# Shaping a minibinder against a fungal AB hydrolase-1 protein

The target is an AB hydrolase-1 domain-containing protein from Hypocreomycetidae fungi; the sequence used may be only one domain of it.

Target sequence: MTKSRKSTVNVPHLGGIDAAYLMPEALDNSKPTLILIHGFMMSSEVYDKHYNSTFLKERVNLIGIDLLGHGETRTKNETFTYWDSAIMGLQVMEALGVKRSFVLGTSQGGWVAARMCLLAPDKVRVIR

The site comprises a strand, the helices on either side of it and nearby loops. A 70-residue minibinder starts with its second strand alongside that target strand and a helix on each flank.

Starting binder: MRRVYFLIINRRGRLPVFVDLGTDPGEAERILRRIKEEFRRFGQTDVEFIFVEGFNLESLERIIDDALRR

A model of the two together, with the target as the first chain:
């Protein structure tokens, strides 16, 4: 059996998600992170050009996440929405200790990225 | 050669978020409007939306580099 390029982290949403992610180099806490969210019918490997960019690797940690229902991410719950994947993405960031992050989302991953913005735990604002 | 449209979402105290809107300008505009409406419904008023043509790896690299230099 060929070993996967991906790691997993268990996060609590939906009663437990084994969230798979592709992180080509160890997390360097002195750098911000770029979170990469794939589109419909894809997985985190779609961003191989990004993972191999010397320019990006020098400046950010790169983490591609497999969305619910895709790639190597596993959960026992078979009913979920893009909101659930956005919550999972935020929980993966917290579990890995990612404090500062860009997010790039493509197609359906773009909705996940936008929803991560809406749900961000550091949003402490007076409603105007 | 088709141009990729994307949206940059800027929020105070956060790094930018990038959304690939695809290559059809009509569809990109519809998605942009829906995203803005969701942000409004959630009471998000401290958000800047920047619509950009010509997305590729090199443009992403430059935008990230510029954001980190500020």
């Amino acid at each position: 059996m060929t070993k996967s390029r991906k790691s997993t982290v268990n996060v609590p949403h939906l009663g437990g998600i084994d969230a798979a992610y592709l992180m080509p180099e160890a997390l360097d806490n002195s750098k911000p992170t770029l979170i990469l969210i794939h589109g419909f019918m894809m997985s985190s490997e779609v961003y191989d050009k990004h993972y191999n960019s010397t320019f990006l690797k020098e400046r950010v940690n790169l983490i591609g996440i497999d969305l619910l229902g895709h790639g190597e991410t596993r959960t026992k719950n078979e009913t979920f929405t893009y909101w659930d994947s956005a919550i999972m993405g935020l929980q993966v960031m917290e579990a890995l200790g990612v404090k500062r992050s860009f997010v790039l989302g493509t197609s359906q991953g773009g909705w996940v990225a936008a929803r991560m913005c809406l749900l961000a735990p550091d949003k402490v604002r007076v409603i105007r | 050669m088709r141009r990729v449209y994307f949206l940059i979402i800027n929020r105070r105290g956060r790094l930018p978020v990038f959304v690939d809107l695809g290559t059809d300008p009509g569809e990109a505009e519809r998605i942009l409007r829906r995203i803005k409406e969701e942000f409004r419904r959630f009471g998000q008023t401290d958000v800047e939306f920047i619509f950009v043509e010509g997305f590729n790896l090199e443009s992403l690299e430059r935008i990230i580099d510029d954001a980190l230099r500020r």

All structures and outcomes here are computed from models of the interface, not measured. Each trial swaps binder residues in the template, the best design so far, and is compared with it.

## Trial 1: D20T

Binder D20, in the second strand, makes a backbone hydrogen bond to target G105 and rests against T106. Which way is D20T predicted to shift affinity?

Upward; affinity likely rises. T20 keeps those contacts and adds a hydrogen bond to the backbone of target S107. Threonine suits strands and carries no charge, so it may steady this pairing. D20T enters the template.

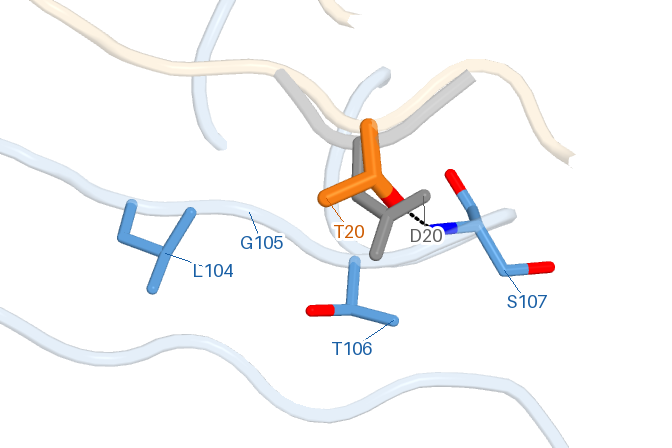
D20T beside target G105, T106 and S107, with the old side chain gray, the new one orange and target residues blue. In every panel, a dashed line is a polar contact in that particular model; the description keeps to bonds found in a majority of the models.

## Trial 2: L68M

Binder L68, in the second helix, lies against target P32, R59 and F102. Might L68M be expected to bind more poorly?

Yes, much poorer binding is expected. The complex cannot be modelled reliably, so new contacts are unknown. Methionine is also hydrophobic, but its longer, flexible chain may fit less well than a branched one.

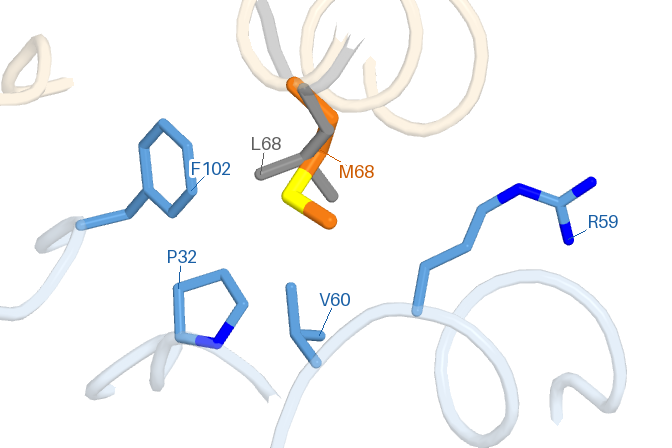
L68M with target P32, R59, V60 and F102.

## Trial 3: L15P

Binder L15, early in the second strand, touches target P32, R100, S101 and F102. Is L15P expected to keep, gain or lose binding?

It is likely to lose a great deal, and its position on the target becomes uncertain. Proline shortens the side chain and constrains the backbone, which this template, with P16 next door, may not accommodate.

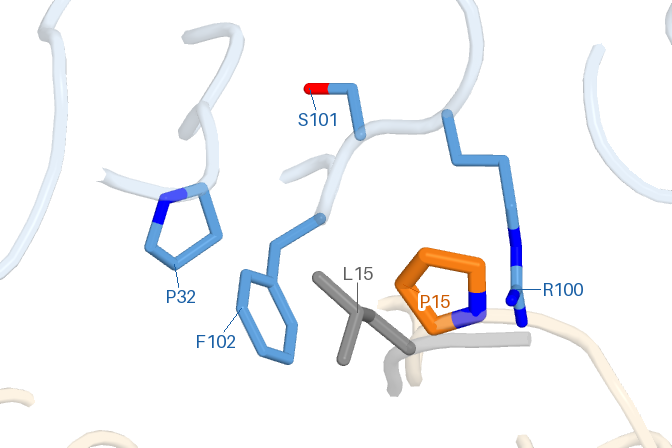
L15P with target P32, R100, S101 and F102.

## Trial 4: R14S/L57F/D65E

Binder R14, in the second strand, touches target A120 and V124. In the second helix, L57 meets target K49 and H50, while D65 touches target F55 and forms a salt bridge with R59. In which direction should R14S/L57F/D65E move affinity?

Downward; affinity likely drops sharply. No dependable binding arrangement emerges. Lost reach, added bulk or a displaced salt bridge could each matter, and their effects cannot be separated.

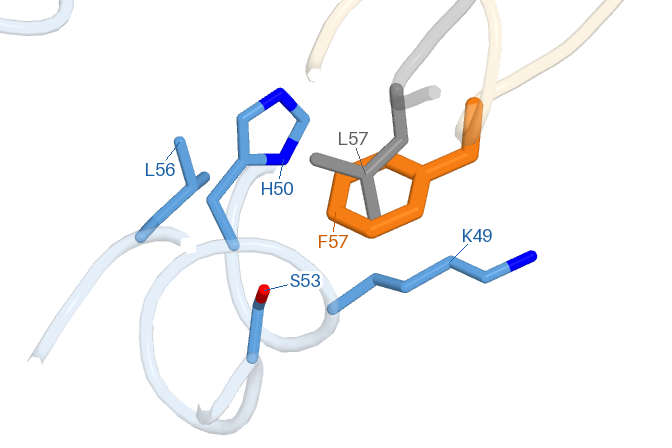
L57F with target K49, H50, S53 and L56.

## Trial 5: L15P/R34G/L60F

Binder L15 lies against target P32 and R100 through F102. Binder R34, in the first helix, leans on target W111, and L60, in the second, grazes target L34, H50 and L104. Would L15P/R34G/L60F be expected to bind more weakly?

Yes, far weaker binding is expected. P15 meets target S101, F102, V124 and R125, and F60 presses against target L34, H50, L56 and L104. However, G34 nearly lets go of target W111, and binder I35 loses it too. Exposing that ring may hurt, although L15P alone already fares badly in this template.

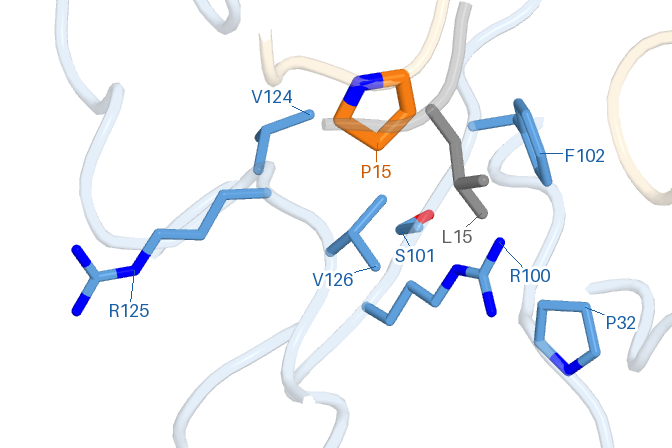
L15P with target P32, R100 through F102 and V124 through V126.

## Trial 6: P16I/V17A/E38L

In the binder's second strand, P16 touches target F102, and V17 touches target V103, A113 and C117. Binder E38, in the first helix, forms a salt bridge with target R115. Should P16I/V17A/E38L keep, gain or lose binding?

It is likely to gain. I16 makes a backbone hydrogen bond to target V103 and contacts C117, V124 and R125, while A17 only brushes target V103 and C117. L38 settles against target R115 and L118, and binder L15 gains a backbone hydrogen bond to target V126. Better strand pairing and hydrophobic contact may outweigh the lost salt bridge, though no single swap can be credited. All three enter the template.

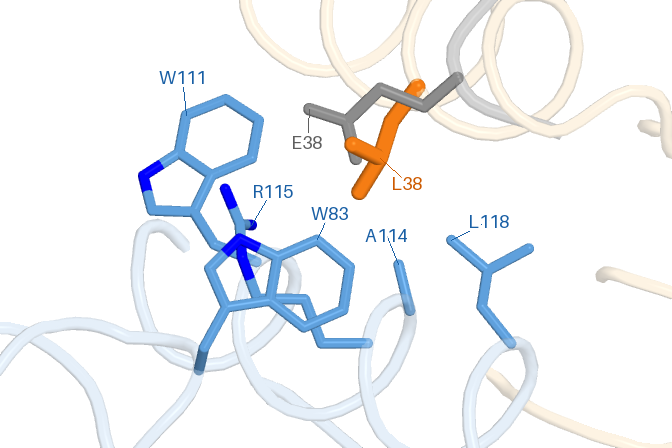
E38L with target W83, W111, A114, R115 and L118.

## Trial 7: F39G

Binder F39, in the first helix, covers target A114, C117 and L118. What shift in affinity would you predict for F39G?

Affinity likely falls steeply, and the binder has no well-defined placement. Glycine removes the ring from a hydrophobic patch and probably loosens the helix as well.

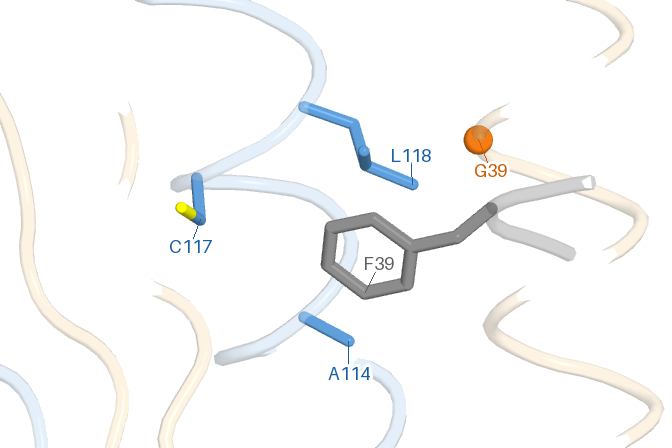
F39G with target A114, C117 and L118.

## Trial 8: L38V

Binder L38 rests against target R115 and L118. Might L38V be expected to bind less well?

Yes, it should bind much less well. V38 touches target W83 and L118 but loses R115. Glutamate and leucine both reach that arginine, so length may matter; valine is also less comfortable in a helix.

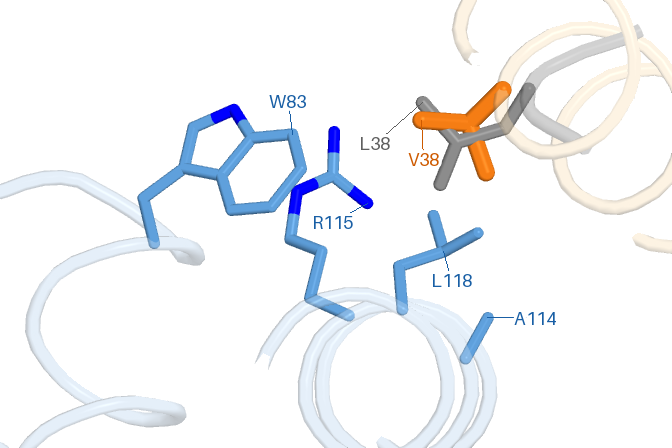
L38V with target W83, A114, R115 and L118.

## Trial 9: L15N/R34Y/L38W

Binder L15 now touches target F102 and V126, pairing with the latter's backbone. Binder R34 meets target W111, and L38 meets target R115 and L118. Is binding expected to hold, grow or fade with L15N/R34Y/L38W?

It is likely to fade badly, with no trustworthy model of the complex. The bulky rings may crowd the helix contact, or asparagine may suit its nonpolar neighbours poorly; no swap is isolated.

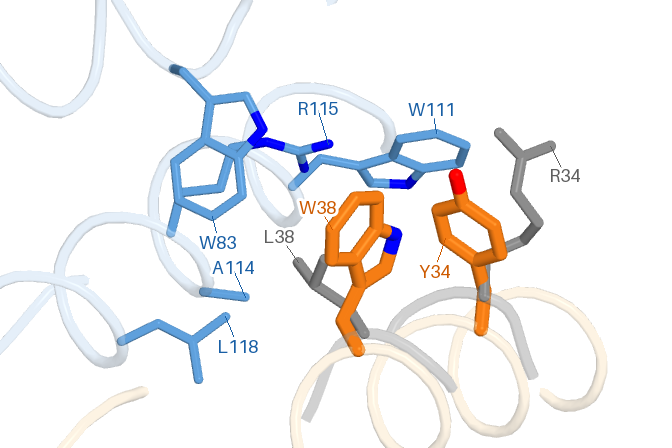
L38W and R34Y with target W83, W111, A114, R115 and L118.

## Trial 10: E61R

Binder E61, in the second helix, hydrogen-bonds to target S53 and lies against F55 and L56. Which way should E61R move affinity?

Downward; a large drop is likely, and the binding mode is unresolved. Arginine may fail to reproduce that hydrogen bond, and it brings positive charge toward a region containing target K49 and R59.

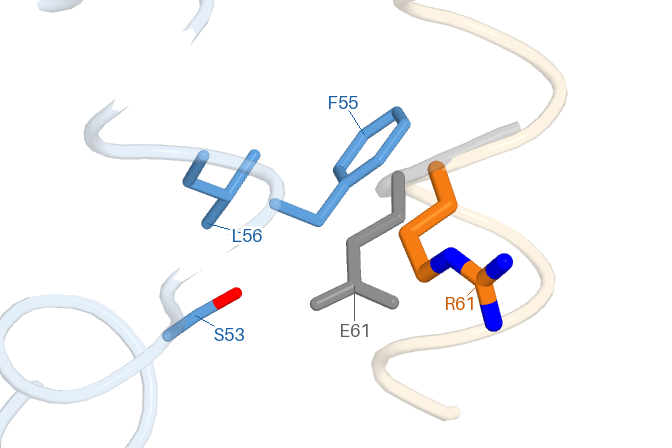
E61R with target S53, F55 and L56.

## Trial 11: F18W/I35Q/E61D

Binder F18, in the second strand, pairs with the backbones of target V103 and G105 and touches L104. Binder I35, in the first helix, meets target W111, and E61 meets target S53, F55 and L56. Might F18W/I35Q/E61D be expected to bind more poorly?

Yes, far poorer binding is expected, and no reliable complex is predicted. A larger ring, a polar group against tryptophan and a shorter acid are all possible causes.

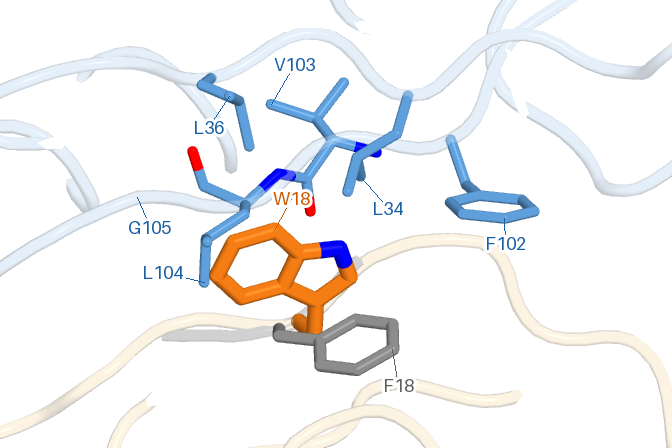
F18W, laid onto the template's pose, with target L34, L36 and F102 through G105.

## Trial 12: L15P

In the current template, binder L15 touches target F102 and V126 and makes a backbone hydrogen bond to V126. Is L15P expected to keep, gain or lose binding here?

It is likely to gain. P15 only skims target R125 and V126. Elsewhere, binder F18 shifts from target L104 to F102, and binder R30 reaches target W111. These contacts do not clearly explain the gain. Since trial 3, the template has acquired P16I/V17A/E38L; perhaps proline fits at 15 once its neighbour is no longer proline. L15P enters the template.

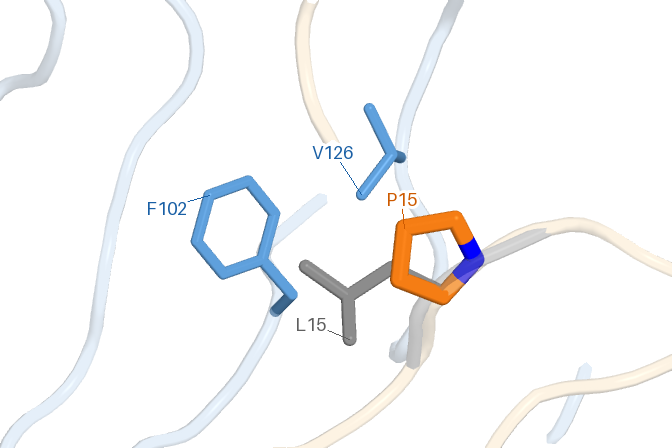
L15P with target F102 and V126.

## Trial 13: L68I

Binder L68 now rests on target F102. In which direction would you predict L68I shifts affinity?

Neither; affinity is likely about unchanged. I68 touches target P32, R59, V60 and F102, but broader contact brings no clear benefit. A branched hydrophobic residue seems sufficient, although methionine was tried in a different template. The template keeps L68.

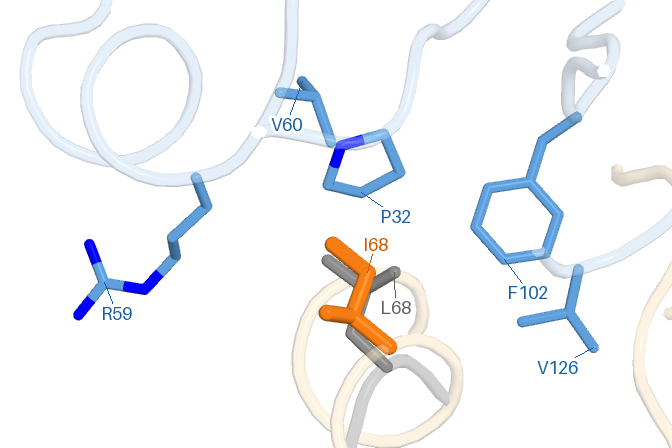
L68I with target P32, R59, V60, F102 and V126.

## Trial 14: E61W

Binder E61 still hydrogen-bonds to target S53 and touches F55 and L56. Would E61W be expected to weaken binding?

Yes, weaker binding is expected. W61 spreads across target K49, H50, S53, F55 and L56, hydrogen-bonding to H50 instead of S53. Binder R69 also approaches the like-charged target R59. As the other swaps here suggest, glutamate's combination of charge and reach may matter more than contact area.

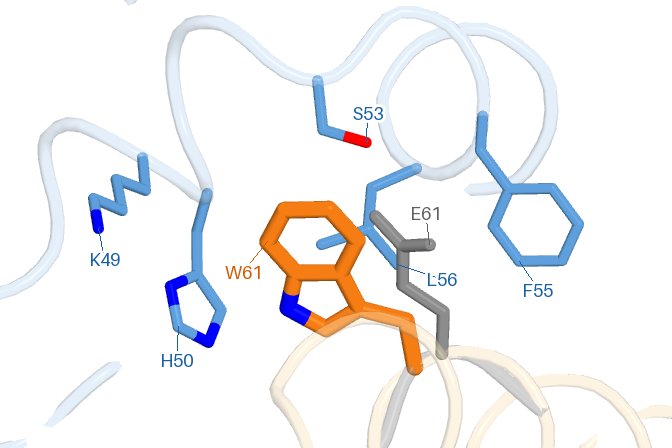
E61W with target K49, H50, S53, F55 and L56.

## Trial 15: V19S

Binder V19, in the second strand, sits against target G110. Should V19S keep, gain or lose binding?

It is likely to lose some. S19 makes only glancing contact with target L104, G105, S107 and G110, and binder I35 also loses target G110. Glycine leaves room that valine probably fills better than small, polar serine.

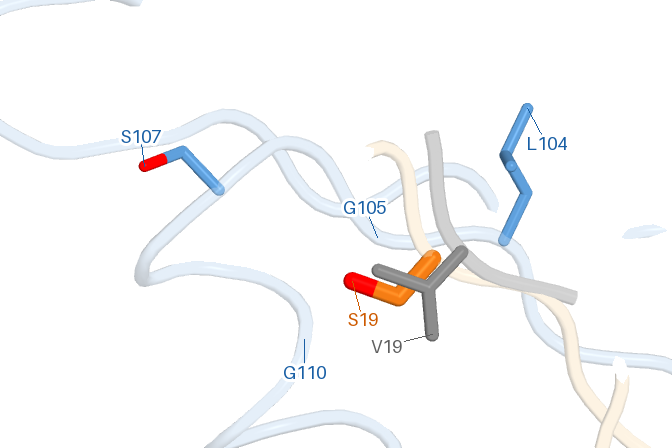
V19S with target L104, G105, S107 and G110.

## Trial 16: I64V

Binder I64, in the second helix, lightly touches target L34, L56 and F102. Which way is I64V predicted to shift affinity?

Downward; affinity likely drops. V64 actually sits more snugly against target L56 and F102, while binder L60 loses target L104. The contacts give no clear explanation, though the smaller side chain may alter how the helix sits.

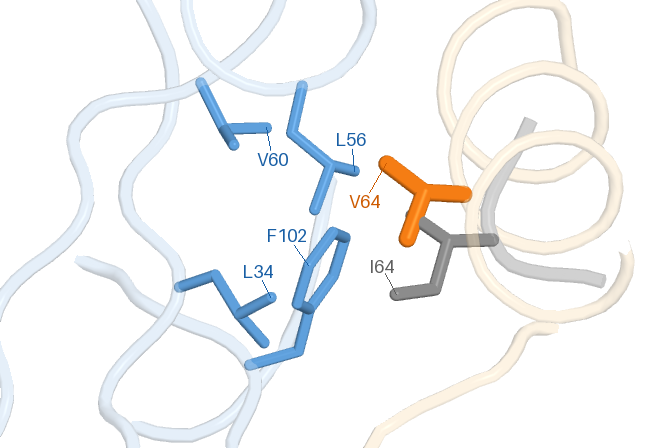
I64V with target L34, L56, V60 and F102.

## Trial 17: F18Q

Binder F18 lies against target F102 and pairs with the backbones of V103 and G105. Might F18Q be expected to bind more poorly?

Yes, much poorer binding is expected, and the binder cannot be placed with confidence. Glutamine could make the same backbone bonds, so the loss probably reflects a polar side chain replacing a well-fitted hydrophobic ring.

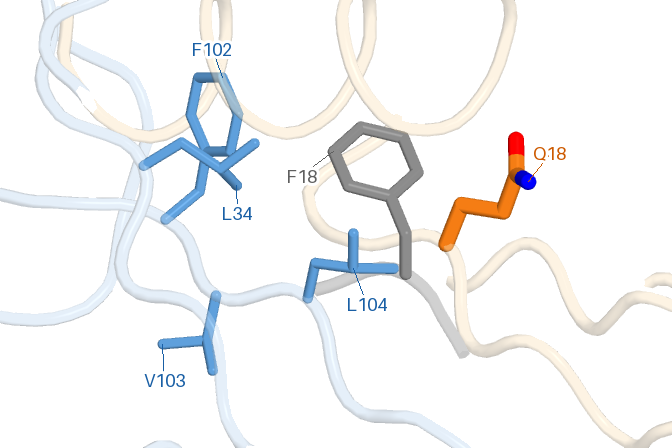
F18Q, laid onto the template's pose, with target L34, F102, V103 and L104.

## What the target wants from a binder

The best design comes from trial 12 and carries L15P/P16I/V17A/D20T/E38L. Its interface is modelled with confidence, and it is predicted to bind far better than the start.

Best binder: MRRVYFLIINRRGRPIAFVTLGTDPGEAERILRRIKELFRRFGQTDVEFIFVEGFNLESLERIIDDALRR

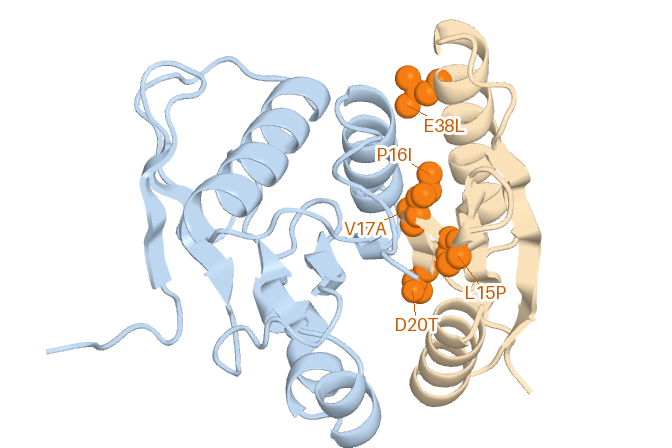
The whole final complex, with the target pale blue, the binder pale orange and side chains that differ from the start as orange spheres.

The predictions favor a central binder strand whose I16, F18 and T20 pair with the backbone at target V103, G105 and S107. They prefer phenylalanine at binder 18, valine at 19 and threonine over aspartate at 20. Proline at binder 15 helps only in the template carrying P16I/V17A/E38L.

On one flank, they favor broad hydrophobic cover. Binder I31, I35 and the long side chains of R30 and R34 surround target W111, while binder L38, F39 and F42 gather around target L118. Position 38 appears to need leucine's reach, and 39 a substantial hydrophobic side chain.

On the other flank, they favor glutamate at binder 61 facing target S53, isoleucine at 64, and leucine or isoleucine at 68 against target F102. Binder D65 retains its salt bridge to target R59, though it is never tested alone.

The models argue against stripping or shortening these hydrophobic side chains, putting polar residues at binder 18 or 19, and replacing binder E61 with arginine or tryptophan. They also show that touching more of the target does not by itself improve predicted binding.